The starting design was a 69-residue helical minibinder that lay against its target, a GIY-YIG domain-containing protein from Chloroflexus, mainly through helices 1 and 3. All structures and binding outcomes described here were in silico predictions, not measurements.

Target sequence: MKLLILTPAMVEHTPDLRTEGTYLLHLWLNHQLTQIAIGRLGRFDFAPGHYYYVGSAFGTGGLAARLRRHIAIEKRFHWHIDYLRPHAEIRTIWAAPGRDRLECRWCKELAKVPELIRPISGFGASDTGCGGHLFFAATAIAESSIRELLLTG

Starting design: QIMSKREVRDEFDSVMDVFYEEVEEKEQSLKSFLEFLKEKYPEYYENHYDMFKKLFEEYAKEHDPSLLN

Folding the sequences together gives this model.
């Protein structure tokens, strides 16, 4: 498995993203949010801290189009993460180009990390059966630990 | 050219990524989406019209019902 570690600025300059694959977004929220609507899931509070969101792009637009979508702030909302994005900074993007569908595998590995919780049931899980795709930690998970978890599996 | 239900969902999400980039927000609607699909993805329009329309309608009901006007 090839695993890319990117900043948002690198996405436009990374040719390997011109294909389908699986990704993880690391977002940082520096303040409390209260009663934020997340599509039709309900309204939720978000604690300050670190959010990790797992997604995939297996259509013709690929990882590049999808990641540009997530990086943009001024947009019509489509994904559950879009409701959080205006308030949180994207710190790091992990991407695994390729045909392997890693979403559920990555969510299973993240669920084993004691520091991570799933704050919202069903977040981003409309097309999978593997639970919520959004995880939270008060303190950032070490980048090397994330890398090991995503490569495991 | 029959795609599975999962493949249609993947392509719908991908088409939406491009639709958001190429069609101005004030012009975005079910009507403009179907016109966009016909122009840019004629095979999907011809073979999977009902599913793409249904997915857009479900998306709009969840996120912005004004898209159905």
């Amino acid at each position: 498995m090839k695993l890319l570690i990117l900043t948002p600025a690198m996405v436009e300059h990374t040719p390997d993203l011109r294909t389908e694959g699986t990704y993880l977004l690391h977002l940082w929220l520096n303040h409390q949010l209260t009663q934020i609507a997340i599509g039709r899931l309900g309204r939720f509070d978000f604690a300050p801290g670190h959010y990790y969101y797992v997604g995939s792009a297996f259509g013709t637009g690929g990882l590049a189009a999808r990641l540009r979508r997530h990086i943009a702030i001024e947009k019509r909302f489509h994904w559950h993460i879009d409701y959080l994005r205006p308030h949180a900074e994207i710190r790091t993007i992990w991407a695994a180009p390729g045909r392997d569908r890693l979403e559920c595998r990555w969510c299973k590995e993240l669920a084993k990390v004691p520091e991570l919780i799933r704050p919202i049931s069903g977040f981003g899980a409309s097309d999978t059966g593997c639970g919520g795709h959004l995880f939270f930690a008060a303190t950032a998970i070490a980048e090397s630990s994330i890398r090991e978890l995503l490569l495991t599996g | 050219q029959i795609m599975s239900k999962r493949e249609v969902r993947d392509e719908f999400d991908s088409v939406m990524d491009v639709f958001y980039e190429e069609v101005e927000e004030k012009e975005q609607s079910l009507k403009s989406f179907l016109e966009f699909l016909k122009e840019k993805y004629p095979e999907y329009y011809e073979n999977h019209y009902d599913m793409f329309k249904k997915l857009f309608e479900e998306y709009a009901k969840e996120h912005d019902p004004s898209l159905l006007n």

On binder helix 1, D10, D17 and E21 formed salt bridges with target R101, R66 and R68, respectively, while E11 and S14 hydrogen-bonded to target T60. Binder F12, D13, M16, Y20, Y59 and H63 surrounded H78 in a target loop. Binder E62 rested against target G39 and R40, and binder D64 paired with target R76. Substitutions always refer to the binder, and each mutant was compared with the parent sequence, the best design up to that point.

## Mutant 1: D17E/H48Y

The verdict on D17E/H48Y was improved predicted binding. The longer acid at position 17 in helix 1 kept the salt bridge to target R66 and traded contact with A65 for R69, although binder E21 lost its pairing with target R68. Position 48 in helix 3 had no stable target contact before or after. Extra reach toward the arginines plausibly helped, but neither substitution was tested alone. Both entered the parent sequence.

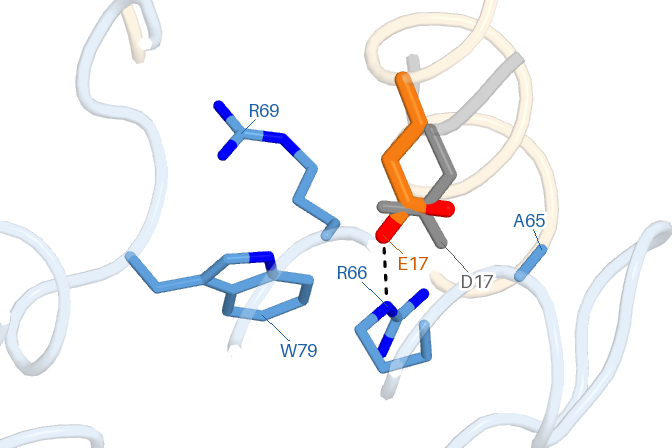
D17E near target A65, R66, R69 and W79, with the old side chain gray, the new one orange and target residues blue. In every panel, a dashed line is a polar contact in that particular model; a bond that most other predictions lack is treated as absent in the text.

## Mutant 2: E7Y/Y20Q

E7Y/Y20Q was predicted to weaken binding greatly. In helix 1, E7 had only grazed target R101, whereas Y20 had lain against target R69, R76 and H78 and hydrogen-bonded to H78. The mutant could not be placed reliably, so its contacts were unknown. Loss of the broad aromatic ring was a likely cause, though E7Y may have contributed.

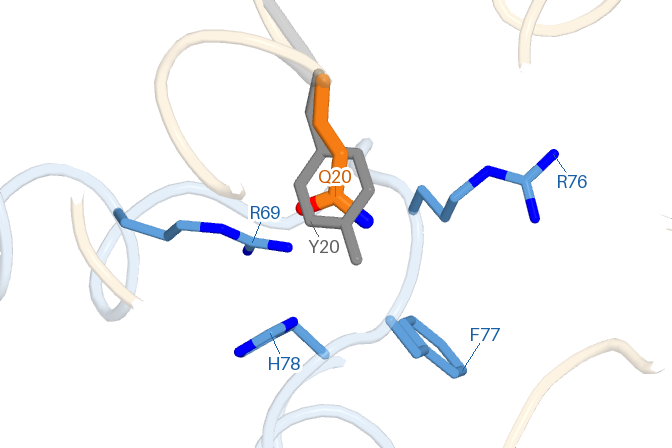
Y20Q, laid onto the earlier design's pose, with target R69, R76, F77 and H78.

## Mutant 3: E62D

Within helix 3, E62D disfavored modelled binding. Glutamate had lain along target G39 and R40 and hydrogen-bonded to H80, but aspartate kept only a backbone-to-backbone hydrogen bond with R40. Binder H63 also lost its packing against target H78. With the charge unchanged, the result suggested that side-chain length mattered here.

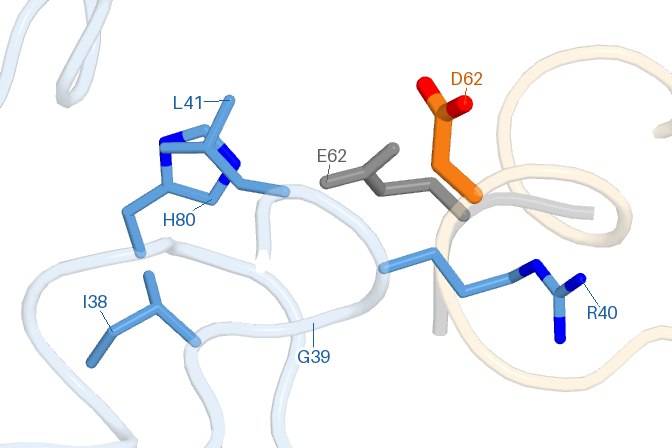
E62D with target I38, G39, R40, L41 and H80.

## Mutant 4: D13Q

Checked in silico, D13Q looked like a major downgrade. Like aspartate, glutamine in this helix 1 position hydrogen-bonded to target H78 and touched W79. Around it, binder E17 gained bonds to target R69 and W79, while binder Y20 and Y59 lost hydrogen bonds to target H78 and the F77 backbone. The short acid may have suited this pocket better, but the contacts did not explain so large a drop.

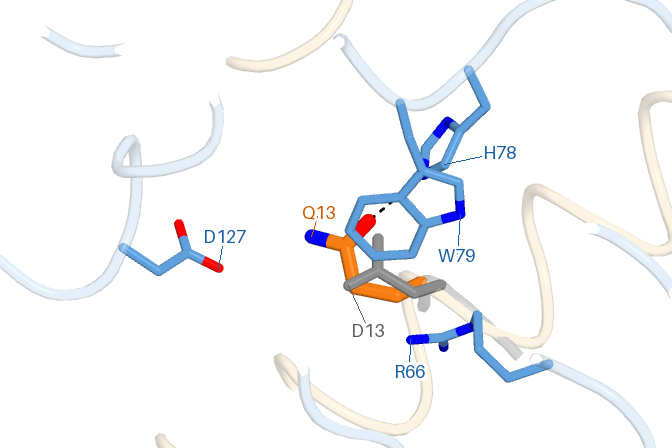
D13Q with target R66, H78, W79 and D127.

## Mutant 5: M16V/V18Q

M16V/V18Q behaved as an improved binder in the model. Both positions lay in helix 1, where valine at 16 kept methionine's contact with target H78 and position 18 remained off the interface. Binder E17 gained a salt bridge to target R69 and a hydrogen bond to W79, while binder Y20 lost its hydrogen bond to H78. The compact valine may have let the helix settle differently, though its share was not isolated. Both substitutions were carried forward.

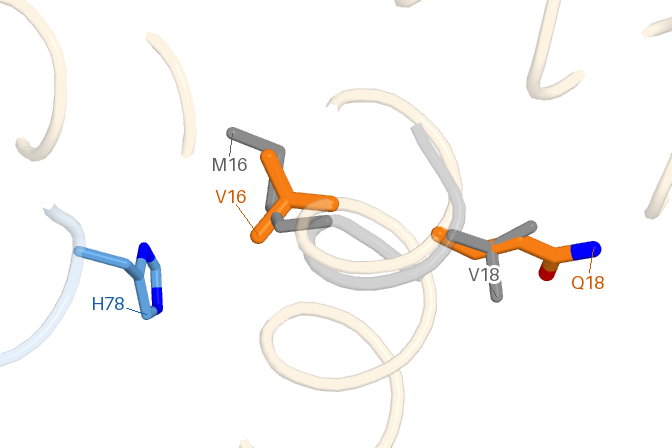
M16V/V18Q with target H78.

## Mutant 6: E11I/E21H

The computed call for E11I/E21H was sharply reduced binding. Isoleucine touched target G59 and T60 but could not replace the hydrogen bonds from E11 to the T60 side chain and backbone. Farther along helix 1, E21 had regained its salt bridge to target R68 in the parent sequence, whereas histidine made no lasting contact. Either polar loss could have been responsible.

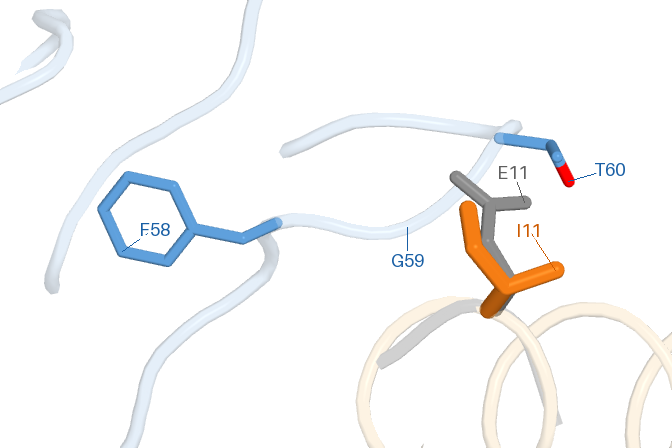
E11I with target F58, G59 and T60.

## Mutant 7: E62M/D64E

For E62M/D64E, the verdict was reduced predicted binding. Methionine still covered target G39 and R40 but lacked the hydrogen bond to H80. In the loop after helix 3, D64 had formed a salt bridge with target R76, which E64 only brushed. Keeping the charge thus did not keep the ion pair, although the cost of each substitution remained unresolved.

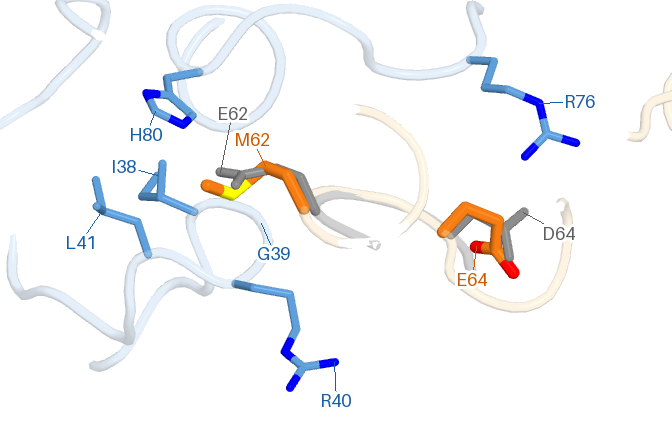
E62M/D64E with target I38, G39, R40, L41, R76 and H80.

## Mutant 8: S14D

The predicted effect of S14D was to weaken binding. Aspartate kept serine's hydrogen bond from helix 1 to the target T60 backbone, added one to G61 and formed salt bridges with R66 and R69. However, it lost packing against T60, and binder E17 lost packing against target R66 and W79. The new acid may have competed with E17 for arginines that were already engaged.

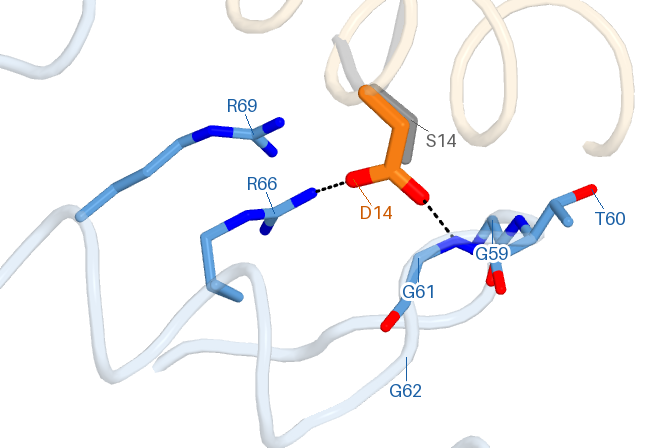
S14D with target G59, T60, G61, G62, R66 and R69.

## Mutant 9: E21W

Introduced into helix 1, E21W disfavored predicted binding. The salt bridge to target R68 disappeared, and tryptophan found no steady partner. This single substitution supported a role for the acid, and suggested that E21H had contributed to the decline of mutant 6.

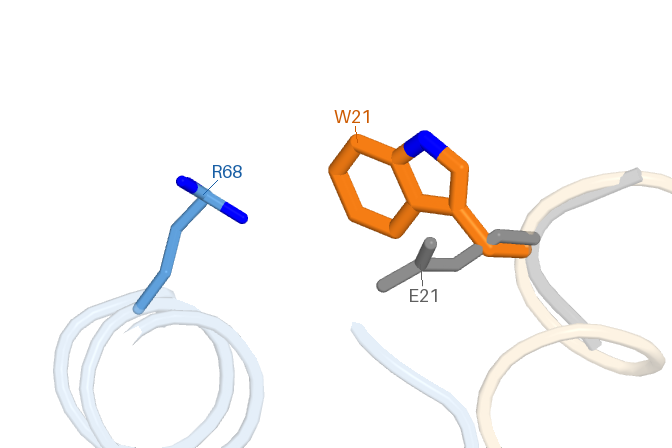
E21W with target R68.

## Mutant 10: V16M/E62N

In silico, V16M/E62N looked like a substantial downgrade. The restored methionine touched target H78, as valine had. Asparagine, like aspartate earlier, held only the backbone bond to target R40, and neighboring binder H63 lost its hydrogen bonds to target H78 and Y83. A short residue at 62 again seemed to loosen helix 3, though the reversion at 16 may have added to the loss.

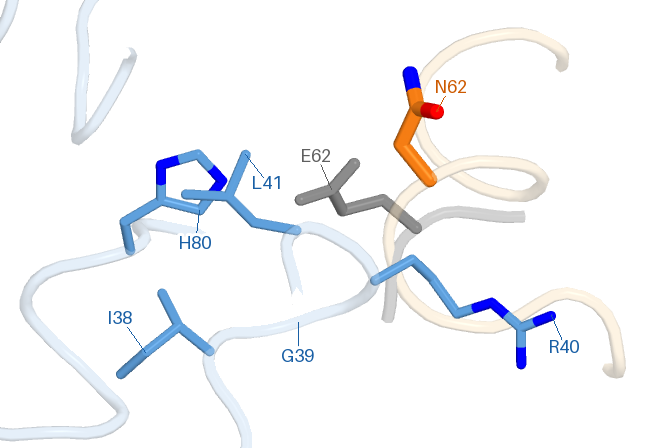
E62N with target I38, G39, R40, L41 and H80.

## Mutant 11: E17L/H63D

E17L/H63D behaved as a severely compromised binder in the model. Leucine still touched target R69 and W79 but forfeited the salt bridges to R66 and R69 and the hydrogen bond to W79. In helix 3, aspartate gave up histidine's packing and hydrogen bonds with target H78 and Y83 for a salt bridge to R76. That new pairing apparently could not offset the combined losses.

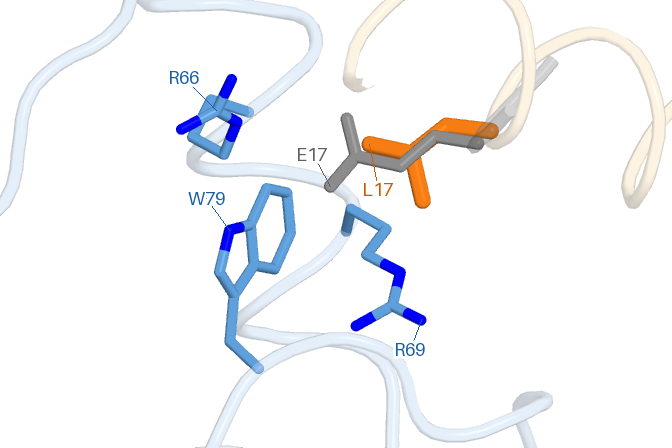
E17L with target R66, R69 and W79.

## Mutant 12: R6E/H63Y

For R6E/H63Y, predicted binding was down. In helix 1, R6E turned a like-charge approach to target R101 into a salt bridge. Y63 spread across target G39, H78, W79, H80 and Y83, hydrogen-bonding to H80 instead of H78 and Y83. Both changes looked attractive, and the contacts gave no clear explanation, unless histidine's particular hydrogen bonds outweighed the gains.

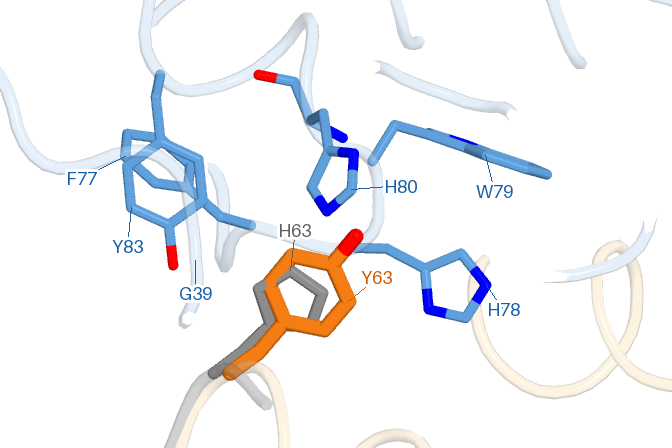
H63Y with target G39, F77, H78, W79, H80 and Y83.

## Mutant 13: V16L

The computed verdict on V16L was reduced binding. Leucine touched target H78 just as valine had, so the contacts did not account for the difference. Together with the methionine comparisons, the result hinted that a compact side chain fitted best here.

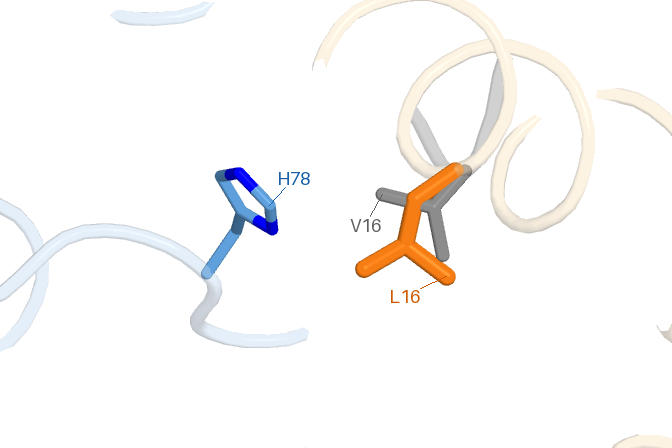
V16L with target H78.

## Mutant 14: Y59S

Y59S was predicted to strengthen binding greatly. Tyrosine in helix 3 had by then only leaned against target H78, whereas serine hydrogen-bonded to it, and binder H63 gained contact with target F77. Replacing the bulky ring with a small hydroxyl-bearing side chain probably let the helix fit the target loop more closely. Y59S joined the parent sequence.

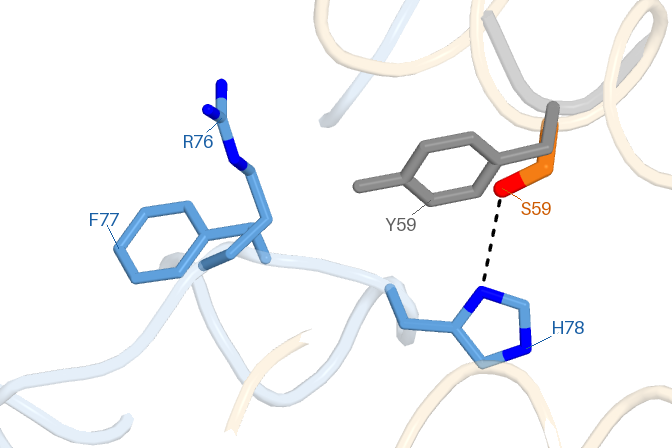
Y59S with target R76, F77 and H78.

## Mutant 15: E62F

At the helix 3 interface, E62F had an essentially neutral influence on modelled binding. Phenylalanine lost the hydrogen bond to target H80 but lay against I38, G39, R40, L41 and H80. Broader nonpolar contact apparently compensated, implying that charge was dispensable here. The parent sequence kept E62.

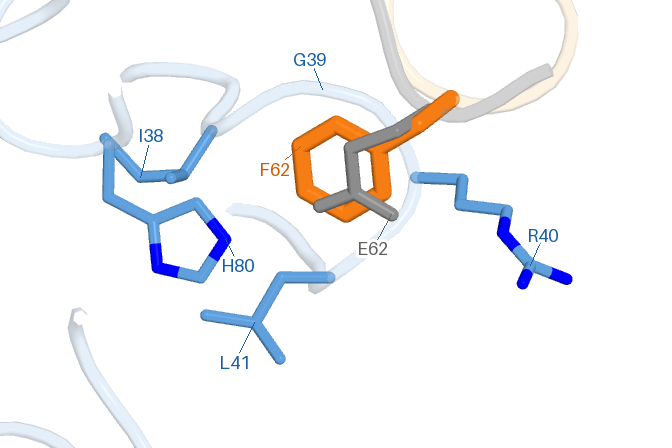
E62F with target I38, G39, R40, L41 and H80.

## Mutant 16: S14E/E62S

Evaluated in silico, S14E/E62S looked like a downgrade. E14 paired with target R69 but lost serine's hydrogen bond to the T60 backbone, and binder E17 again lost packing against target R66. S62 touched and hydrogen-bonded to target R40 but no longer reached G39 or H80. Both changes echoed earlier unfavorable ones, and their effects could not be separated.

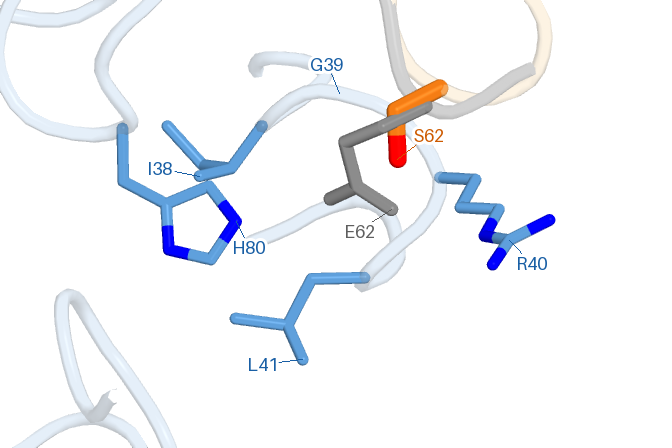
E62S with target I38, G39, R40, L41 and H80.

## Mutant 17: R6W/E11T

R6W/E11T behaved as a compromised binder in the prediction. Tryptophan removed the like-charge approach to target R101 but made no stable contact of its own. Threonine barely reached target G59 and lost the hydrogen bonds to T60. As in mutant 6, position 11 appeared to need a long hydrogen-bond acceptor, although it was never changed alone.

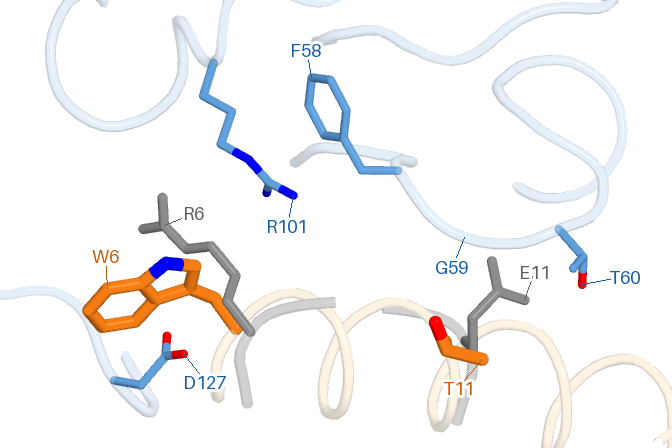
R6W/E11T with target F58, G59, T60, R101 and D127.

## Mutant 18: E25D

For E25D, computed binding was about flat. In the loop after helix 1, E25 had only skimmed target R76, whereas aspartate formed a salt bridge with it. Binder R9 also paired with target D127. These ion pairs may have added little because they were exposed to solvent, and the substitution was not retained.

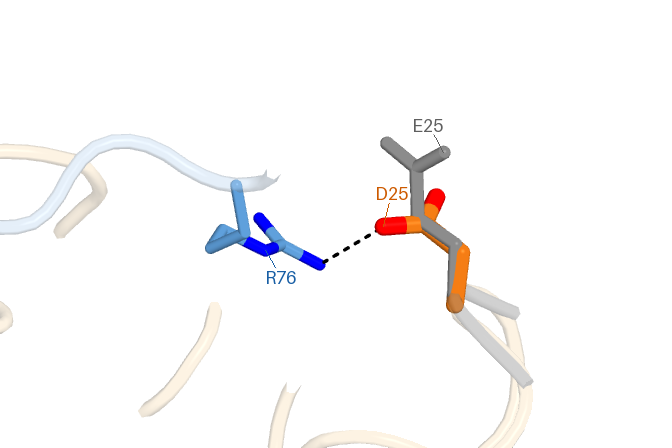
E25D with target R76.

## Best design and target preferences

The best design was mutant 14, carrying M16V/D17E/V18Q/H48Y/Y59S. It had a confidently modelled interface and was predicted to bind far better than the starting design.

Final sequence: QIMSKREVRDEFDSVVEQFYEEVEEKEQSLKSFLEFLKEKYPEYYENYYDMFKKLFEESAKEHDPSLLN

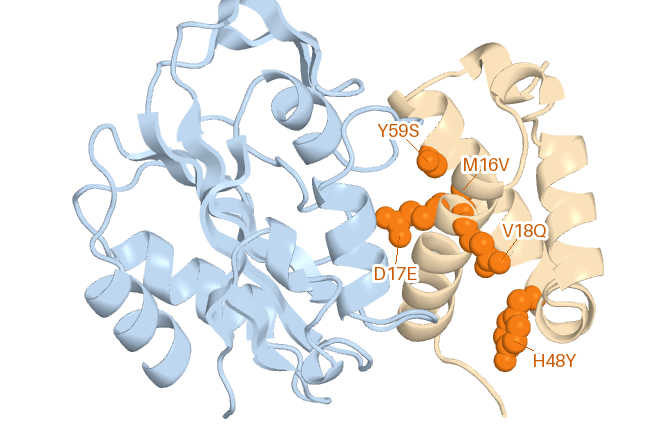
The final complex, with the target pale blue, the binder pale orange and side chains differing from the start as orange spheres.

The predictions favored a close fit around target H78, with a short acid at binder position 13, a compact valine at 16 and a small polar serine at 59. Binder Y20 and H63 also appeared worth keeping, on evidence from double substitutions. Acids were favored at 17, facing target R66 and R69, at 21, facing R68, and probably at 64, facing R76. The target loop around T60 suited the hydrogen bonding of binder E11 and the small, neutral S14. Position 62 did best with a side chain that spanned target G39, R40 and H80, whether glutamate or phenylalanine.

The predictions argued against larger residues at 13 and 16, tyrosine at 59, acids at 14 and short side chains at 62. Although the target surface was rich in arginine, additional salt bridges did not reliably improve predicted binding, particularly when they disturbed existing contacts.